Mutations in a minibinder against a DUF559 domain-containing protein

The starting design is a 66-residue minibinder that lays two helices, joined by a loop, against a largely helical face of a DUF559 domain-containing protein. All structures and outcomes here come from prediction rather than experiment.

Target sequence: MTKHYNKKSEKEKRRQLRKNMTYCEKLIWMYLRKKQYGYRFLRQYSIDQYVVDFYSPKLKLAIEIDGDVHDLPEQKEHDVERQEDIEKFGITFVRITNEELLGNPNKAFAKIEDAIKILERKK

Starting binder: QEEEEERRREREEEEEAALFKAFAQKVQRAFKEYKRQPGYGSEEAWREFQRNLERLFEEFERRRRQ

Predicted starting complex, target first:
Amino acid sequence: MTKHYNKKSEKEKRRQLRKNMTYCEKLIWMYLRKKQYGYRFLRQYSIDQYVVDFYSPKLKLAIEIDGDVHDLPEQKEHDVERQEDIEKFGITFVRITNEELLGNPNKAFAKIEDAIKILERKK
Amino acid sequence: QEEEEERRREREEEEEAALFKAFAQKVQRAFKEYKRQPGYGSEEAWREFQRNLERLFEEFERRRRQ
């Protein structure tokens, strides 16, 4: 019934999701903007061959939002290697799922704040 | 003078922080309600939830400005 749409629809779906900022990404960005006075965060930042959702150069902190939208089969299989490659540059990685963020946004924000506090103490 | 201006800025920042915290709690409640629907996980239920989120985001932006 939908065979003609499966292949092309999947590729187009990925492109549209990548072009559109999800409400989860908007929520994290709104939070990070309020906390930016000492730390600048960049969106969709390139590290080597990889792109992370949010990155602070001063902290060397990468923040990634995970979920069904981000967890395409191919990307999920390579997540461990990707994170290890990025961490070799001295970058700390924080992952927050869509469900974690939407289910308790303030707890998810606290997870980011805790990582920042740890990194501040190392400076 | 400058002390009054700094005190005003601090109050505005506290008000915005409280507004954002309340907004985040509304998002949390909307997601909890979405997960309770009989059609949880369906595309239709997900789209309805996205419309609810959009309404909450718009309301927050309006209140932020005034």

On binder helix 1, F20 and F23 cover the target's L27 and M30, and A24 rests on target P105. Binder Q28 hydrogen-bonds to the target backbone at G103, F31 lies against target E99, L102 and G103, and K35 forms a salt bridge with that E99. On helix 2, F57 spans the target's Y23, K26, L27 and M30. Each variant is made from the running best, initially this design.

1. Our model estimates that A24L with Y replacing W at position 46 (W46Y) boosts binding. On helix 1, leucine keeps alanine's contact with target P105 and also reaches F109. On helix 2, W46 had no stable partner, whereas Y46 hydrogen-bonds to target N20 and the Q16 backbone. Either added nonpolar contact or polar anchoring could contribute. Both mutations are carried forward.

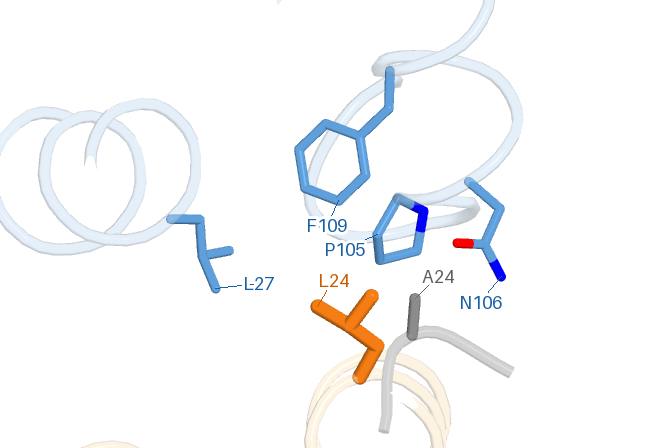
A24L is shown near target L27, P105, N106 and F109, with the old side chain gray, the new one orange and target residues blue. Only one of the repeated predictions is pictured each time, with dashes for its possible hydrogen bonds; the description keeps to bonds found in a majority of the models.

2. Compared with the running best, the binder carrying F31E shows a large loss of predicted affinity. Glutamate still meets target L102 and G103 but loses the ring's contact with E99. It probably covers this patch poorly, and it brings negative charge near an acidic residue.

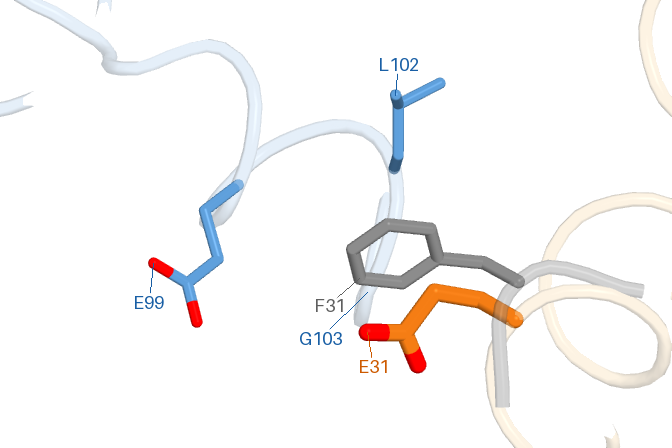
F31E is shown with target E99, L102 and G103.

3. Together, L24Q, K35L and R47K push predicted binding far downward. The complex cannot be placed reliably, so the new contacts are unknown. The variant puts a polar group where leucine met target P105 and F109 and removes the charge that paired with E99, both plausible costs. Binder R47 only grazed target E12.

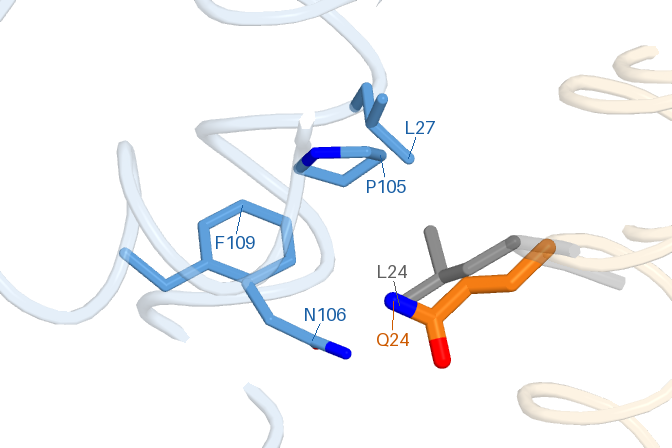
L24Q is shown with target L27, P105, N106 and F109.

4. The model estimates that F20G, E54N and F57L greatly diminish binding, leaving no dependable pose. Binder E54 hardly reached target Y23, but F20 and F57 both covered target M30 and its surroundings. Removing one ring and shrinking the other likely strips much of the hydrophobic interface.

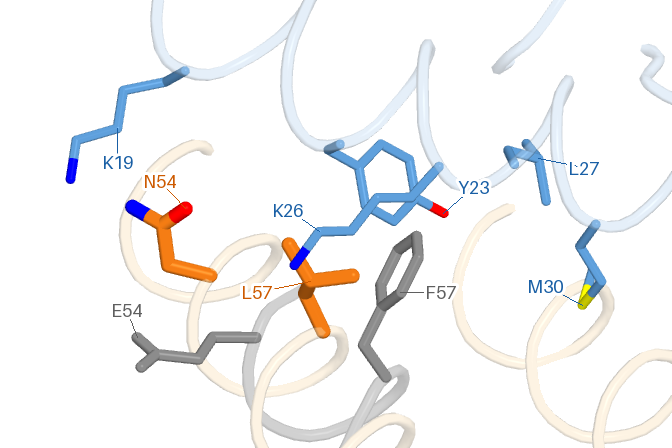
F57L and E54N are shown with target K19, Y23, K26, L27 and M30.

5. Against the running best, the binder with F31L and E54R suffers a large drop in predicted affinity. Its placement is uncertain. Leucine may be too small to replace the ring over target L102 and G103, while arginine reverses a charge near target K19. Their effects cannot be separated.

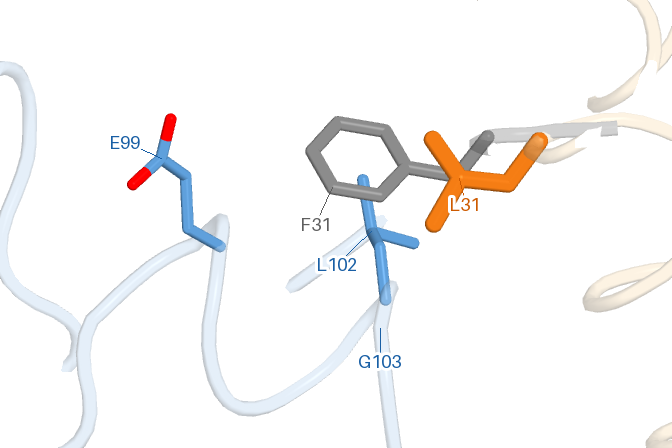
F31L is shown with target E99, L102 and G103.

6. The combination K32E, E43D and E54P moves predicted binding downward. Binder position 32 only brushes target G103 before and after, and D43 loses glutamate's like-charge contact with target E12. P54 packs against target Y23, but proline lacks the backbone NH that a helix needs and may distort helix 2.

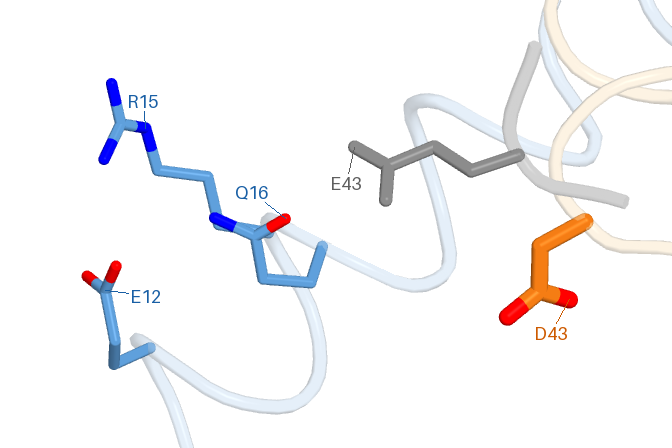
E43D is shown with target E12, R15 and Q16.

7. By the model's estimate, F20V, L24I and Q50Y weaken binding greatly. Binder I24 keeps leucine's partners, and Y50 extends from target K19 to Q16, N20 and Y23. However, V20 loses target K34 and F109 and scarcely reaches M30, which binder F57 also leaves. Thinner coverage of M30 is a plausible cause.

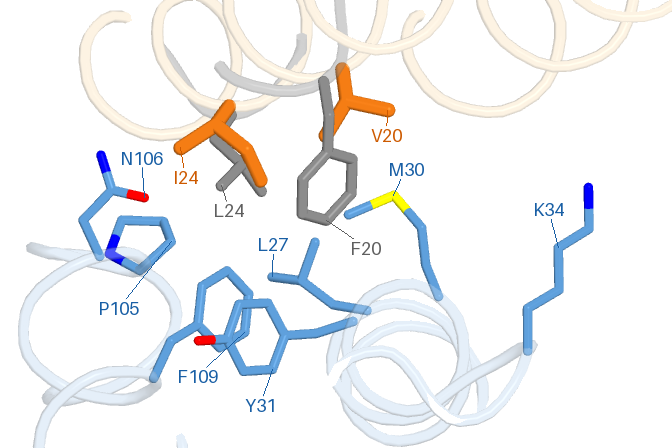
L24I and F20V are shown with target L27, M30, Y31, K34, P105 and F109.

8. Relative to the running best, the binder carrying K35P, S42F and Q50K loses predicted affinity. In the loop, F42 reaches target D68, N98, E99 and L102, where serine had no lasting contact. Binder position 50 switches from target K19 to Y23. P35 forfeits the salt bridge to target E99 and may disturb helix 1, perhaps outweighing the new packing.

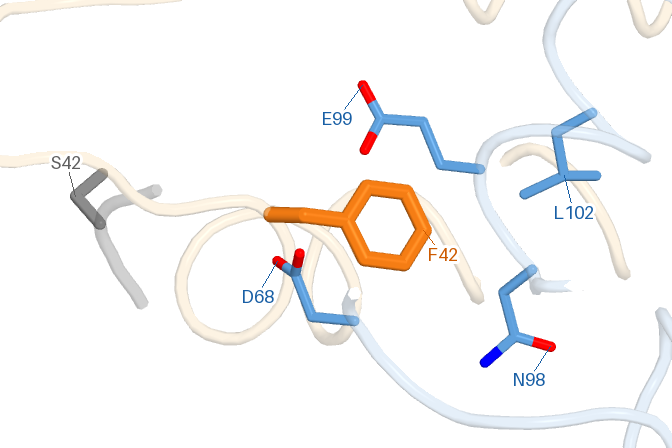
S42F is shown with target D68, N98, E99 and L102, with the old binder laid onto the new pose.

9. A17W, F31Q and E43V shift predicted binding downward. On helix 1, W17 packs against the target's K34 and K35, while binder F20 loses K34. V43 leaves target E12. Q31 gains a hydrogen bond to the target's G103 backbone but, like glutamate, loses E99, suggesting that polar side chains substitute poorly for this ring.

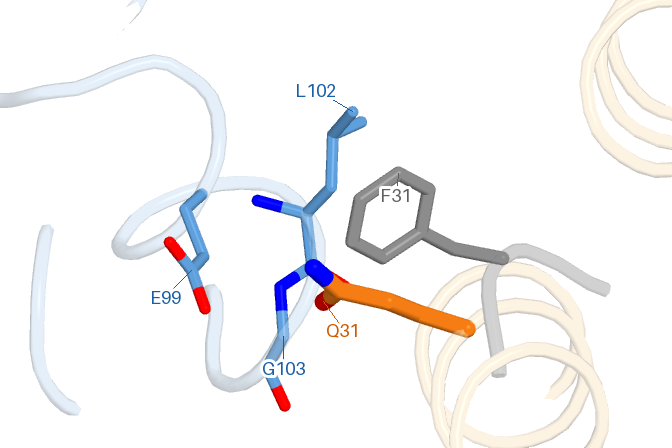
F31Q is shown with target E99, L102 and G103.

10. Our model estimates that L24M with Q28L sharply diminishes binding. No trustworthy pose emerges. Leucine cannot make Q28's hydrogen bond to target G103, and flexible methionine may fit target P105 and F109 less snugly than L24.

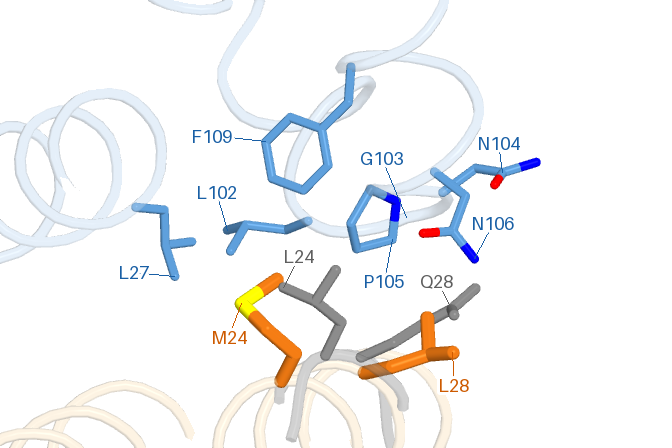
L24M and Q28L are shown with target L27, G103, P105 and F109.

11. Compared with the running best, the binder with F20E, K35R and E61Q has lower predicted affinity. R35 preserves the salt bridge to target E99, and Q61 gives up only a marginal contact with target M30. E20 pairs with target K34 but loses F109, and binder F57 slips off M30. The new ion pair apparently does not repay the lost nonpolar packing.

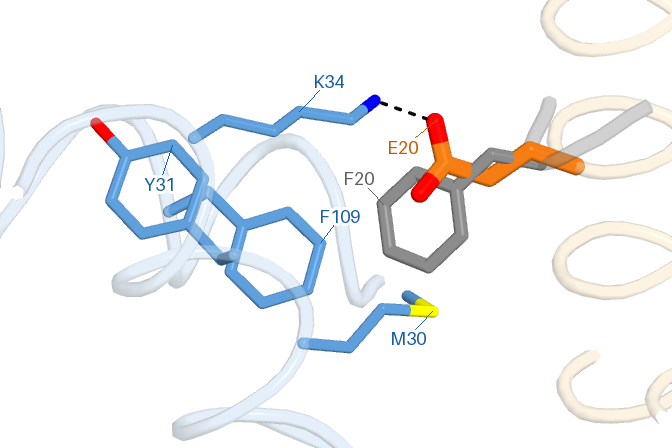
F20E is shown with target M30, Y31, K34 and F109.

12. K32E alone leaves predicted binding about where it was, and is not kept. Either side chain only skims target G103, so charge seems unimportant here. This points to E43D or E54P as the source of the loss in variant 6.

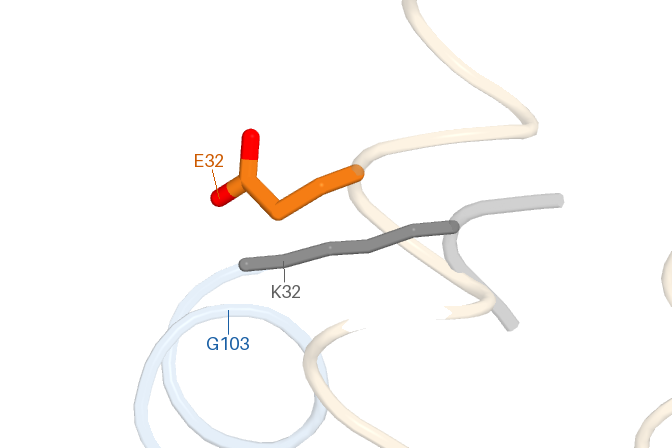
K32E is shown with target G103.

13. The model estimates that Q50A boosts binding. Glutamine lay against target K19, whereas alanine packs against Y23. Binder E54 gains a hydrogen bond to that tyrosine, the G41 backbone gains one to target Q16, and F23 regains target M30. The small, helix-favoring residue may let helix 2 seat better. This variant becomes the running best.

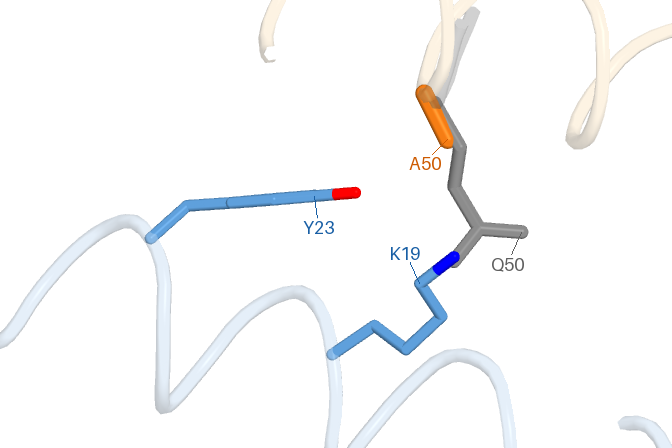
Q50A is shown with target K19 and Y23.

14. Against the new running best, the binder carrying Q28M shows a loss of predicted affinity. Methionine keeps target G103 and P105 and adds N104, but loses the hydrogen bond to the G103 backbone. The amide thus appears more useful here than extra packing.

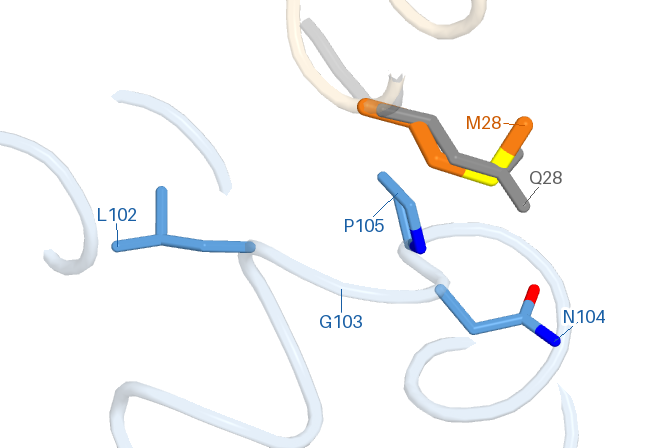
Q28M is shown with target L102, G103, N104 and P105.

15. Q28Y with F57L drives predicted binding far downward. The pose is unresolved. Bulky tyrosine replaces the amide at target G103, and leucine offers less surface to target Y23, K26, L27 and M30. F57L also appeared in variant 4, but neither variant isolates it.

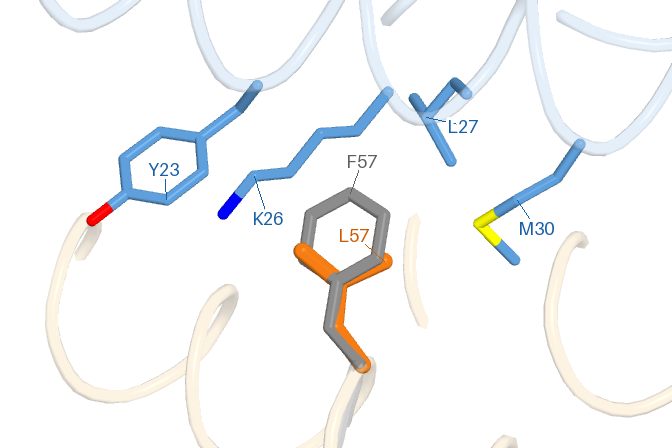
F57L is shown with target Y23, K26, L27 and M30.

16. Our model estimates that R64K leaves binding essentially unchanged. Neither residue holds a stable target contact at this end of helix 2, and the charge is conserved. R64 stays.

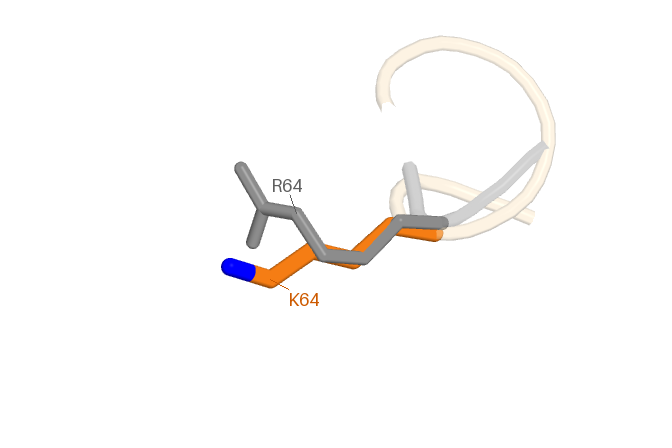
R64K is shown, with no target residue close enough to be drawn.

17. Relative to the running best, the binder with L24K, Y46F and A50G shows a large loss of predicted affinity. K24 hydrogen-bonds to target N106 but places a charge by nonpolar P105 and F109. F46 stays against target Q16 and N20 without tyrosine's hydrogen bonds. G50 hardly reaches target Y23 and may loosen helix 2. Any of these could contribute.

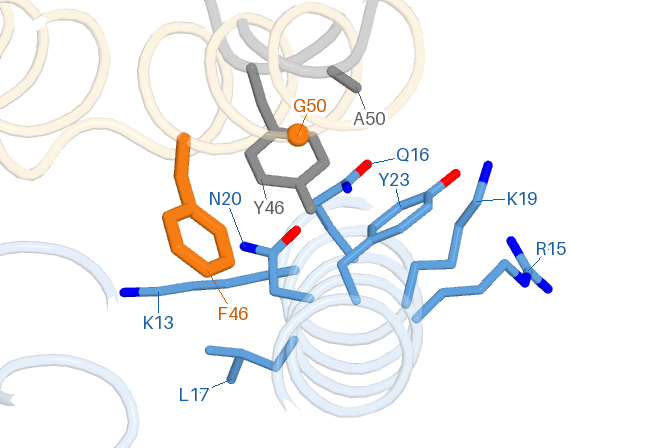
Y46F and A50G are shown with target Q16, L17, K19, N20 and Y23.

18. Together, K21Q, F49Y and E54D push predicted binding upward. On helix 1, Q21 hydrogen-bonds to target N106, where lysine had no steady partner. Y49, like phenylalanine, only grazes target N20 and L102. D54 loses the salt bridge to target K19 but keeps the hydrogen bond to Y23, while binder A50 gains K19 packing and a backbone hydrogen bond to Y23. Credit cannot be assigned, and all three are carried forward.

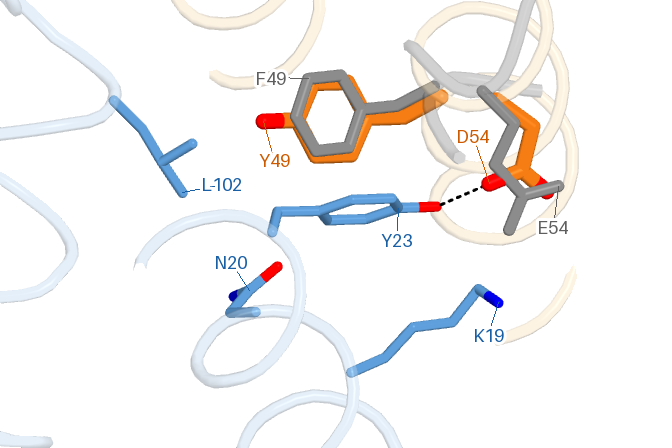
E54D and F49Y are shown with target K19, N20, Y23 and L102.

19. The model estimates that A17M, L24F and F31L greatly diminish binding, with no reliable placement. Binder A17 was marginal to target K34. F24 may crowd target P105 and F109, while L31, as in variant 5, removes the ring over target L102 and G103.

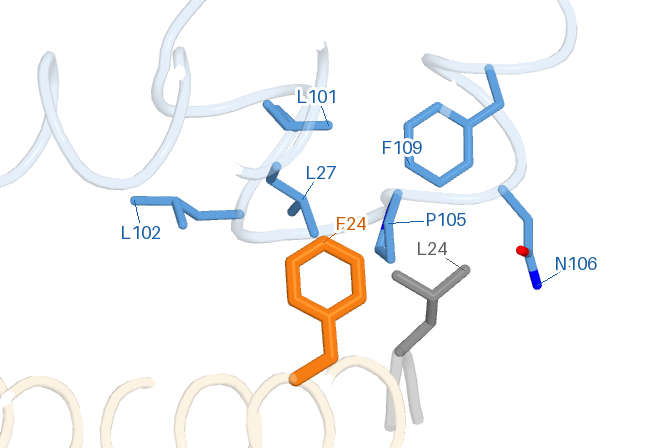
L24F is shown with target L27, P105, N106 and F109.

The overall best is variant 18, carrying K21Q, A24L, W46Y, F49Y, Q50A and E54D. Its predicted binding is far better than the start's, and its interface is modelled with confidence.

Final binder: QEEEEERRREREEEEEAALFQAFLQKVQRAFKEYKRQPGYGSEEAYREYARNLDRLFEEFERRRRQ

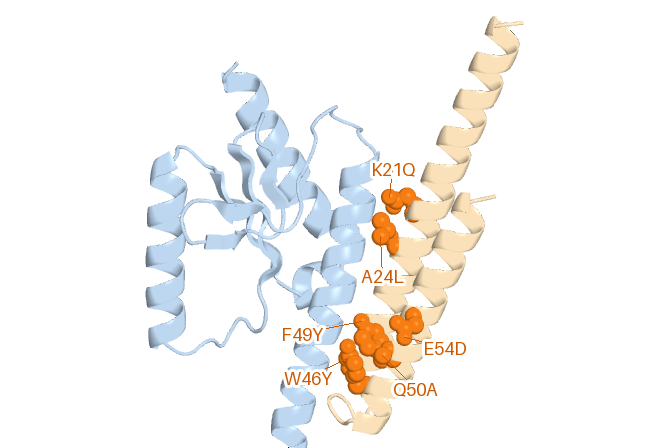
The final complex is shown with the target pale blue, the binder pale orange and side chains that differ from the start as orange spheres.

For this target, the predictions favor a hydrophobic center: binder F20, F23 and F57 over target L27 and M30, L24 against P105 and F109, and F31 over L102 and G103. Around it, they favor binder Q28 beside target G103, although its hydrogen bond is absent from the final model, a positive residue at 35 facing E99, Y46 bonding to Q16 and N20, and a small alanine at 50 against K19 and Y23. Binder Q21 and D54 add hydrogen bonds to target N106 and Y23, while positions 32 and 64 tolerate the swaps tried.

The predictions disfavor glutamate at 31 and methionine at 28, each tested alone. On the weaker evidence of combined mutations, they also argue against smaller or polar replacements for the rings at 20, 31 and 57, polar or aromatic residues at 24, and proline or glycine within the helices.